# Nanobody mutations at the surface of an Agrococcus TfoX domain protein

The nanobody covers a set of strands on its target, a TfoX N-terminal domain-containing protein from Agrococcus, together with a loop that carries a phenylalanine. The site also takes in one face of an N-terminal helix and a basic stretch toward the C-terminus.

Target sequence: MPNRPETLERILAALDPLPIRLQSMFGEHALYCDDRIFAFVCDDTLLLKLVPEAAELTEPLARGEAYPGSKPYGIVEVDRLGDVDWLHETVQTIAATQVPKPRKPSAARSAKPGR

Starting nanobody: QVQLVESGGGLVQPGGSLRLSCAASGFASSGLELQSMGWFRQAPGQGLEAVAAMDIEGDMIYYADSVKGRFTISRDNSKNTLYLQMNSLRAEDTAVYYCAAEASPRGNPIEYRIYWGQGTLVTVSS

Predicted starting complex, target first:
Amino acid sequence: MPNRPETLERILAALDPLPIRLQSMFGEHALYCDDRIFAFVCDDTLLLKLVPEAAELTEPLARGEAYPGSKPYGIVEVDRLGDVDWLHETVQTIAATQVPKPRKPSAARSAKPGR
Amino acid sequence: QVQLVESGGGLVQPGGSLRLSCAASGFASSGLELQSMGWFRQAPGQGLEAVAAMDIEGDMIYYADSVKGRFTISRDNSKNTLYLQMNSLRAEDTAVYYCAAEASPRGNPIEYRIYWGQGTLVTVSS
Repeated sequence: MPNRPETLERILAALDPLPIRLQSMFGEHALYCDDRIFAFVCDDTLLLKLVPEAAELTEPLARGEAYPGSKPYGIVEVDRLGDVDWLHETVQTIAATQVPKPRKPSAARSAKPGR
Repeated sequence: QVQLVESGGGLVQPGGSLRLSCAASGFASSGLELQSMGWFRQAPGQGLEAVAAMDIEGDMIYYADSVKGRFTISRDNSKNTLYLQMNSLRAEDTAVYYCAAEASPRGNPIEYRIYWGQGTLVTVSS
């Protein structure tokens, strides 16, 4: 049940220009904003982490599991991707509650930094 | 050059344990960002089955139902080495075990490719 590239492109476009990083695991994905995880994409479905700080923003969302037995997540339906102000506020609110997981500089980036 | 080198397979009795290792190298020098790693297996006459997988951040972890509670996937971030601790082994765990890695070109997080090791045989027999 890998996510389709079209689904990921639509989600990333809706989140632009937030500093989004996509992490893959064999067709499923995690989303980070400023290196802080806020969501998963599973079976072409955007699933937001539920945090108390964003409760009013996520309250209208249906609940779903990212995988069998997981805690509940907020399902973002396709029509809500067009509500950019709501989406960006919600994503940033969720991400702000998370510990950042920055990627270490890779050899390609750190070998000879220019400026 | 991307390389995945498995080790740790062998013959073991039912109820025994084995630890598989997979050393991954060559991703950064190939312009690739490693995204996740996993173990897949293929028993004789069977298709390929996903056994366990994890992303490099540890935020997504998967186990097949047949191995939950018996197998543990883990990773050594400093050496890009993936492990599979296999306990309480059963005859039906007999298979060739493959390490797999998923990587994306830097700056293109939607496009990704899967790289495979050569496999290591695990035989569980009396």

Numbering is sequential along each chain and follows no antibody scheme. All structures here are predicted, and the verdicts on binding are computed from them rather than measured.

At the start, binder Ser36, Phe40, Ala53, Ala100, Glu102 and Ile114 surround target Phe26. Binder Gln35 and Met60 lie against the strands, Ile110 meets the helix, and acidic residues in CDR1 and CDR2 pair with target Arg21, Lys101 and Arg103. Each mutant is made from the best design so far, the working design, and compared with it.

1. Leu34Val in CDR1 with Tyr62Phe in CDR2 gives a poorer predicted binder. The original side chains only graze the target, Leu34 at Gln23 and Tyr62 at Met25. The mutant cannot be placed reliably, so the contacts explain little and neither mutation can be singled out.

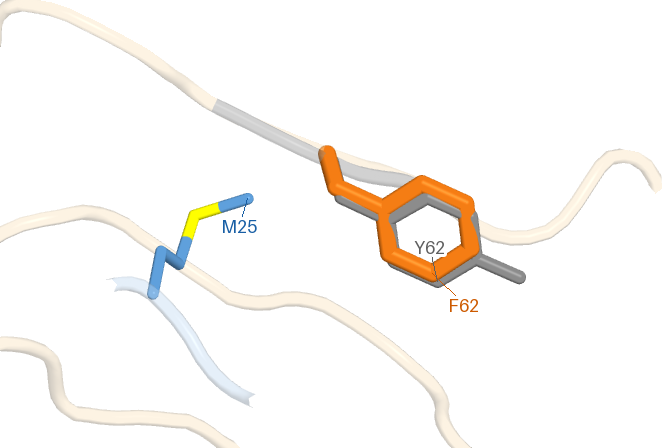
Tyr62Phe near target Met25, with the mutant laid onto the earlier design's pose and the old side chain gray, the new one orange and the target's residues blue. Here and below, any dashes link polar atoms that lie close in one sampled model; the description keeps to bonds found in a majority of the models.

2. With Ser36Arg in CDR1 and Ala100Ile in CDR3, predicted binding is weaker. Both small residues sit against target Phe26, and the serine also meets target Met25. Their larger replacements may crowd this hydrophobic patch, but there is no dependable model of the complex to show it.

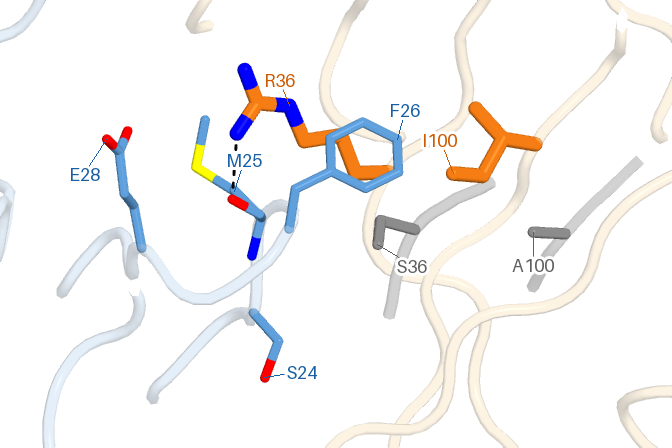
Ser36Arg and Ala100Ile with target Ser24, Met25, Phe26 and Glu28.

3. Ser36Leu alone underperforms in silico. Leucine should suit target Met25 and Phe26 chemically, yet the mutant finds no convincing position on the target. Size is the likely difficulty, since a space that holds serine may not admit a branched chain. The starting sequence remains the working design.

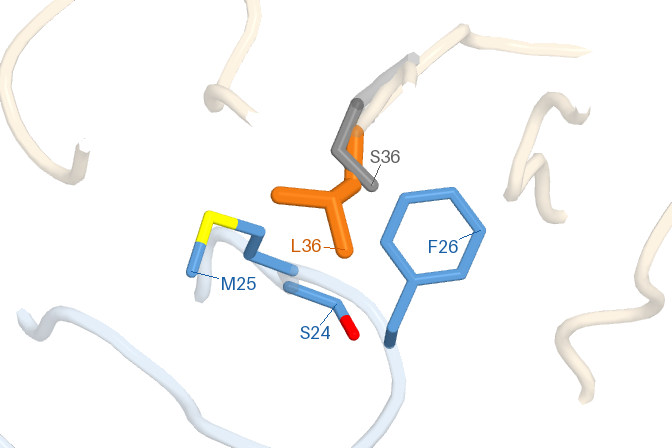
Ser36Leu laid onto the earlier design's pose, beside target Ser24, Met25 and Phe26.

4. Tyr112Leu in CDR3 makes a far better predicted binder. The tyrosine only brushes target Pro2, Ser24, Gly27 and His29, whereas the leucine settles against Ser24. A medium-sized aliphatic side chain probably fits beside this strand more easily than a long, rigid ring. The mutant becomes the working design.

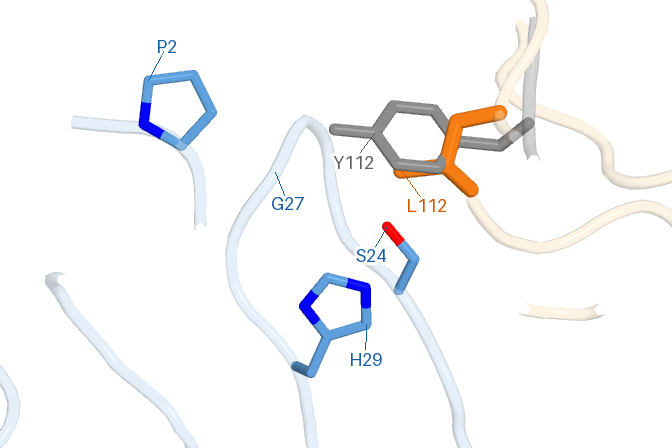
Tyr112Leu among target Pro2, Ser24, Gly27 and His29.

5. Ser36His in CDR1 is expected to hurt badly. In the working design, the serine hydrogen-bonds to the backbone of target Ser24 as well as touching Met25 and Phe26. The histidine mutant has no trustworthy pose. Taken with leucine and arginine, this suggests a shortage of room whatever the side chain's polarity, and serine stays.

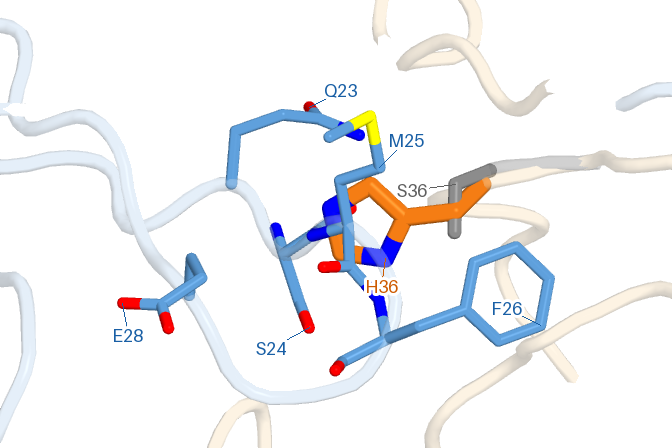
Ser36His laid onto the earlier design's pose, with target Gln23 to Phe26 and Glu28.

6. Ile110Phe in CDR3 weakens predicted binding. Isoleucine nestles among Pro5, Leu8, Glu9 and Leu12 on the target helix, and phenylalanine keeps only Leu12. Both residues are hydrophobic, so the difference is probably shape, with the flat ring following the helix surface less well.

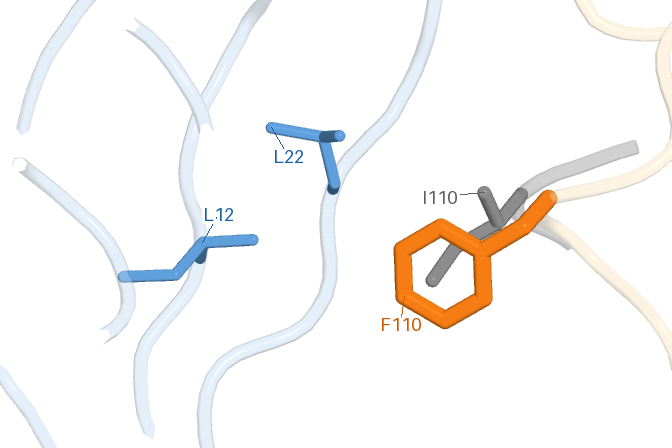
Ile110Phe by target Leu12 and Leu22, with the old binder laid onto the new pose.

7. Ala28Glu in CDR1 combined with Ile114Tyr in CDR3 outperforms the working design in silico. Binder Ala28 only skims target Ser106, while the glutamate rests on target Ala108. Binder Ile114 is by now in marginal contact with target Phe26, and the tyrosine packs against it, plausibly a favorable aromatic pairing. Binder Ser36 also gains a hydrogen bond to the Phe26 backbone. The credit cannot be divided, and both mutations are carried forward.

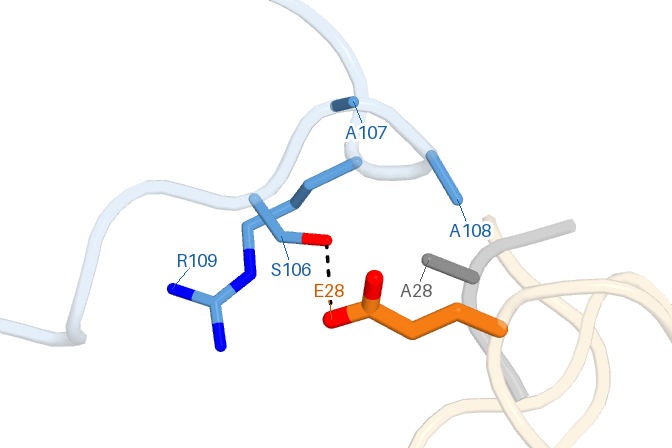
Ala28Glu alongside target Ser106, Ala107, Ala108 and Arg109.

8. The CDR2 mutant Ala53Asp is a poorer predicted binder. Aspartate touches target Met25 and Phe26 just as alanine does, but binder Met60 loses contact with target Ser24. The likely cost is that a carboxylate must give up water to sit against nonpolar side chains that offer nothing in exchange.

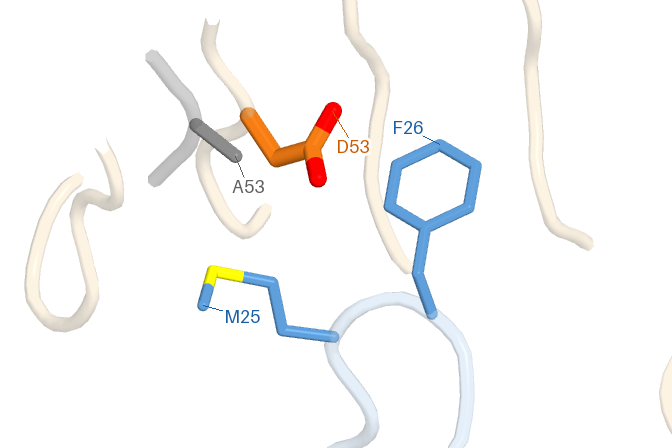
Ala53Asp against target Met25 and Phe26.

9. After Glu102Tyr in CDR3, predicted binding is much weaker. The glutamate hydrogen-bonds to target Ser24 and to the backbone of Phe26 and Gly27, while tyrosine retains only the packing against Phe26. Binder Ser36 also lets go of Phe26, and other contacts shift. A carboxylate can accept several hydrogen bonds from a loop at once, which a phenol seems unable to match here.

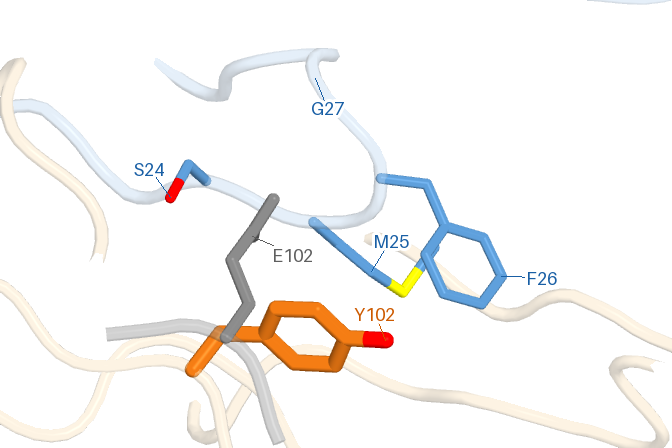
Glu102Tyr with target Ser24, Met25, Phe26 and Gly27.

10. Glu57Ile in CDR2 is expected to help greatly. The glutamate's initial salt bridge to target Arg21 is absent in the working design, where it merely leans on target Gln23. Isoleucine keeps that contact and adds target Tyr32, Lys101 and Arg103, while binder Leu34 gains a backbone hydrogen bond to Arg103. Lysine and arginine have long aliphatic stems, which may be why a hydrophobic residue suits this basic patch. This is the new working design.

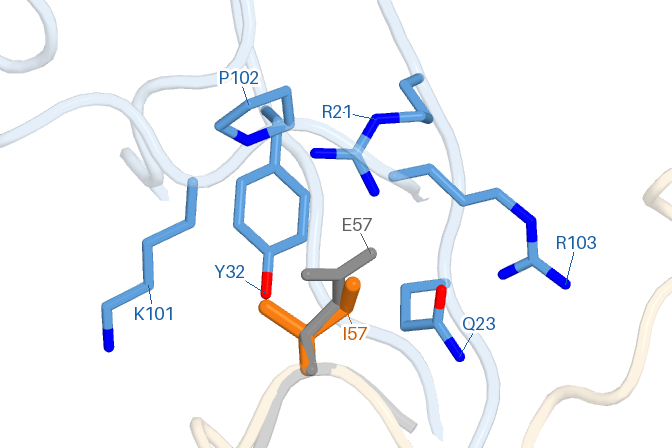
Glu57Ile among target Arg21, Gln23, Tyr32 and Lys101 to Arg103.

11. Tyr62Phe, now alone, leaves predicted binding about the same and is not kept. Either ring makes only glancing contact with target Met25, so the hydroxyl appears dispensable. That hints at Leu34Val as the liability in the first mutant, although the background has since changed.

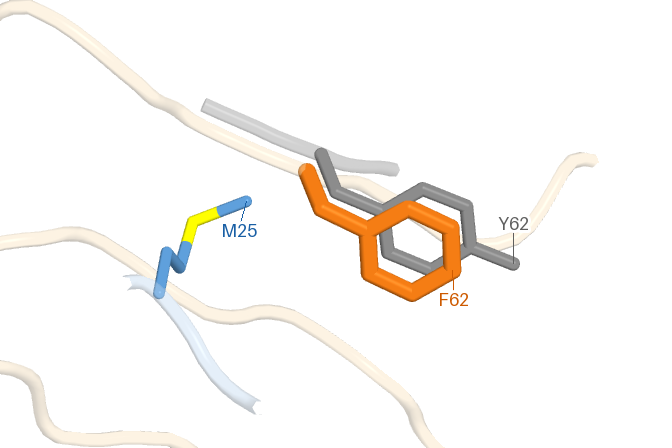
Tyr62Phe next to target Met25.

12. Ile57Asp in CDR2 with the reversion Leu112Tyr in CDR3 gives a far poorer predicted binder. Aspartate trades the isoleucine's packing for a salt bridge to target Arg21, a hydrogen bond to Tyr32 and a backbone hydrogen bond with Lys101. The tyrosine still meets target Ser24 and bonds to His29. However, binder Leu34, Ser36 and Glu102 lose backbone-mediated hydrogen bonds to target Arg103, Phe26 and Gly27, respectively. The new polar contacts apparently fail to repay these losses, though each mutation's share is unknown.

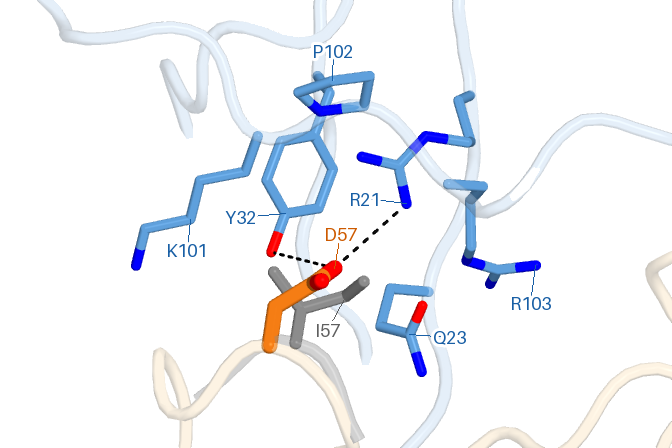
Ile57Asp with target Arg21, Gln23, Tyr32 and Lys101 to Arg103.

13. Ala100Leu in CDR3 performs on a par with the working design in silico. Both side chains contact target Phe26, and binder Ile56 picks up a contact with target Arg103 to no evident benefit. Alanine stays, but the tolerance of bulk here suggests that Ser36Arg was the greater problem in the second mutant.

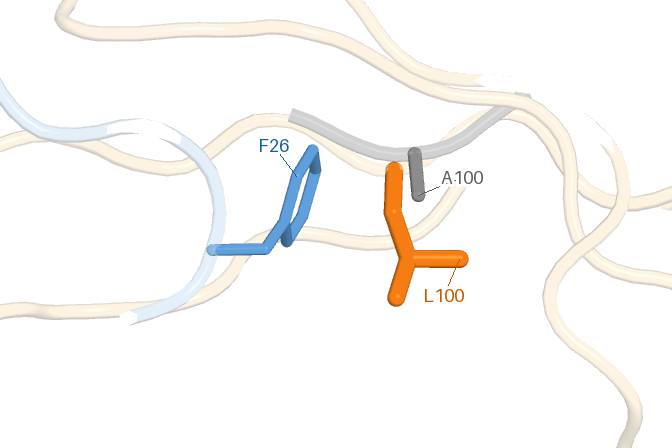
Ala100Leu beside target Phe26.

14. Ile110Asn in CDR3 sharply weakens predicted binding. The isoleucine's hold on the target helix disappears, leaving asparagine only just within reach of Leu12 and Leu22, and binder Leu112 comes away from target Ser24. An amide of similar size is presumably too polar for this largely hydrophobic face.

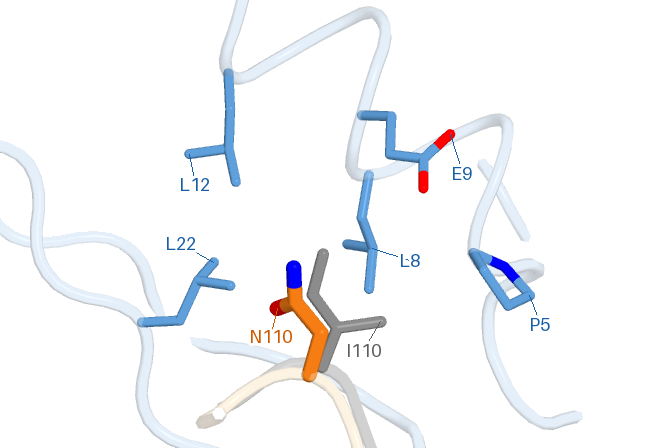
Ile110Asn with target Pro5, Leu8, Glu9, Leu12 and Leu22.

15. Met37Leu in CDR1 is expected to make little difference. Methionine and leucine both lie at the fringe of target Phe26, so this conservative exchange has little contact to gain or lose. The working design keeps methionine.

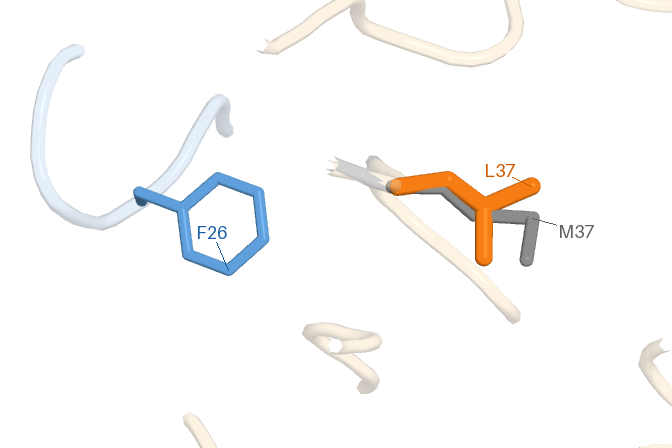
Met37Leu near target Phe26.

16. Ile57Trp in CDR2 plus Leu112Ser in CDR3 underperforms by a wide margin in silico. Tryptophan lies along target Lys101, Pro102 and Arg103 but gives up Gln23 and Tyr32, and serine scarcely reaches target Ser24. Binder Glu102 gains packing on Ser24 as Gln35 loses it, and binder Leu34 and Ser36 lose their hydrogen bonds to target Arg103 and Phe26. One replacement may be too large and the other too small, but the pair does not separate these effects.

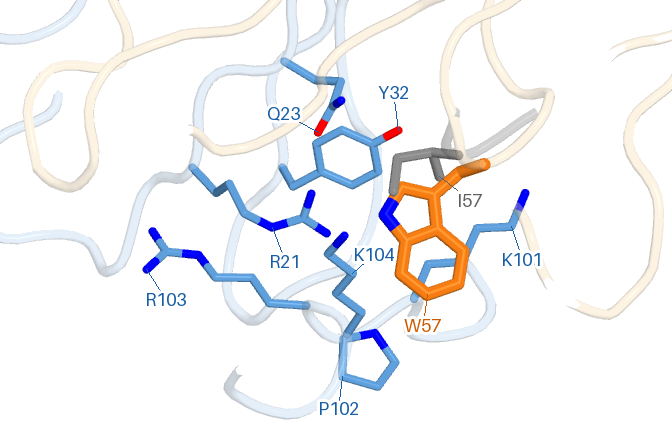
Ile57Trp among target Arg21, Gln23, Tyr32 and Lys101 to Lys104.

17. With Ile56Thr and Asp59Ser, both in CDR2, predicted binding is weaker. Threonine makes a hydrogen bond to target Gln23, which the isoleucine hardly contacts. Serine preserves the aspartate's bond to target Tyr32 but loses the salt bridge to Lys101 and the packing on Ile37 and Lys101. Binder Leu34 and Gln35 also shed hydrogen bonds, while Glu102 gains one to the target Met25 backbone. The missing charge pair is a plausible cause, though it is not tested alone.

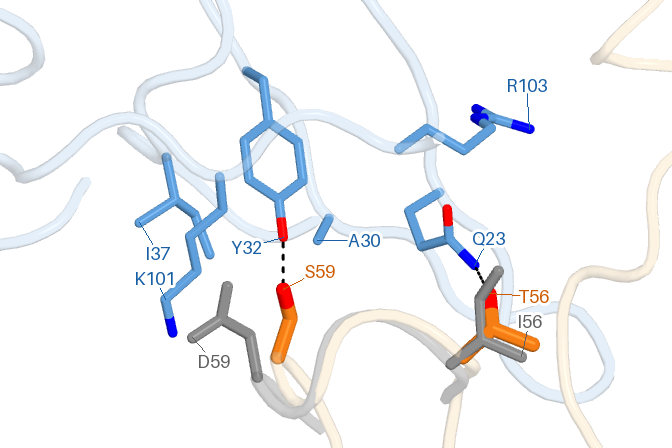
Ile56Thr and Asp59Ser with target Gln23, Ala30, Tyr32, Ile37, Lys101 and Arg103.

18. Glu102Val in CDR3 yields a much poorer predicted binder. Valine still touches target Phe26, but its side chain cannot hydrogen-bond to Ser24 or the loop backbone. A new bond from binder Ser36 to the Ser24 backbone does not make up the difference. Tyrosine and valine both keep the packing and lose the bonds, which points to the carboxylate as the important feature.

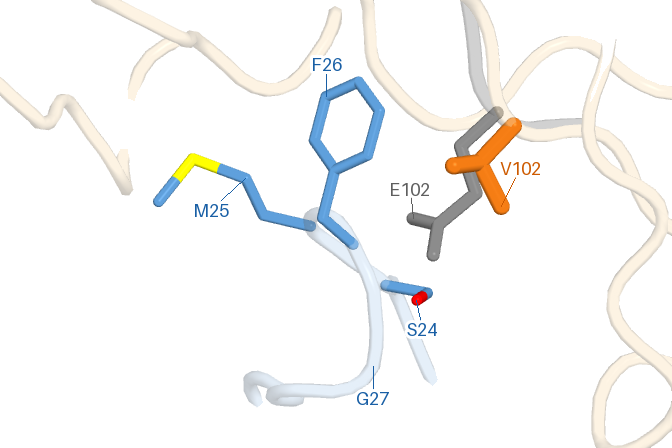
Glu102Val with target Ser24, Met25, Phe26 and Gly27.

The best design of the series is the tenth mutant, which carries Ala28Glu, Glu57Ile, Tyr112Leu and Ile114Tyr. It is a far better predicted binder than the start, and its interface is modelled with confidence.

Final nanobody: QVQLVESGGGLVQPGGSLRLSCAASGFESSGLELQSMGWFRQAPGQGLEAVAAMDIIGDMIYYADSVKGRFTISRDNSKNTLYLQMNSLRAEDTAVYYCAAEASPRGNPIELRYYWGQGTLVTVSS

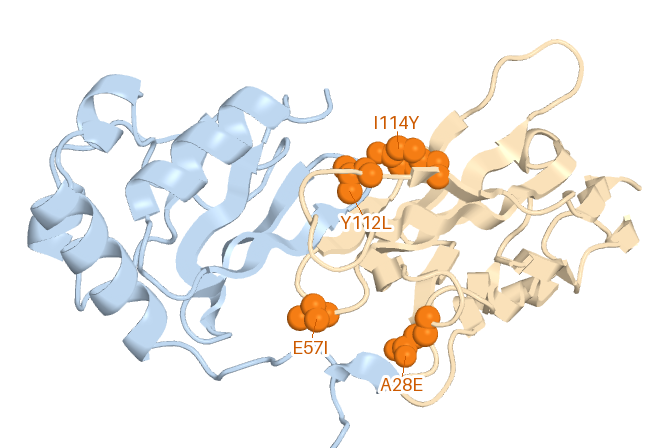
The whole final complex, with the target pale blue, the binder pale orange and the side chains that differ from the start as orange spheres.

The predictions favor a binder that encloses target Met25 and Phe26 while hydrogen-bonding to the surrounding backbone. On the binder, that means glutamate at 102, a small serine at 36 and an uncharged residue such as alanine at 53. Binder Gln35, Phe40 and Met60 support this core, and Glu33 pairs with target Arg103, though none of these is varied.

Around the core, the predictions favor medium-sized aliphatic side chains: leucine at 112 against target Ser24, isoleucine at 110 on the helix, and isoleucine at 57 between the strands and the basic stretch. Binder Glu28 and Tyr114 are favored as a pair, and Asp59 seems worth keeping opposite target Lys101. Positions 37, 62 and 100 accept the hydrophobic substitutions tried singly, without gain. The things to avoid in the binder are bulk at 36, a carboxylate at 53, a ring or polar group at 110, loss of the carboxylate at 102, and probably any exchange of the close packing at 57 for a salt bridge.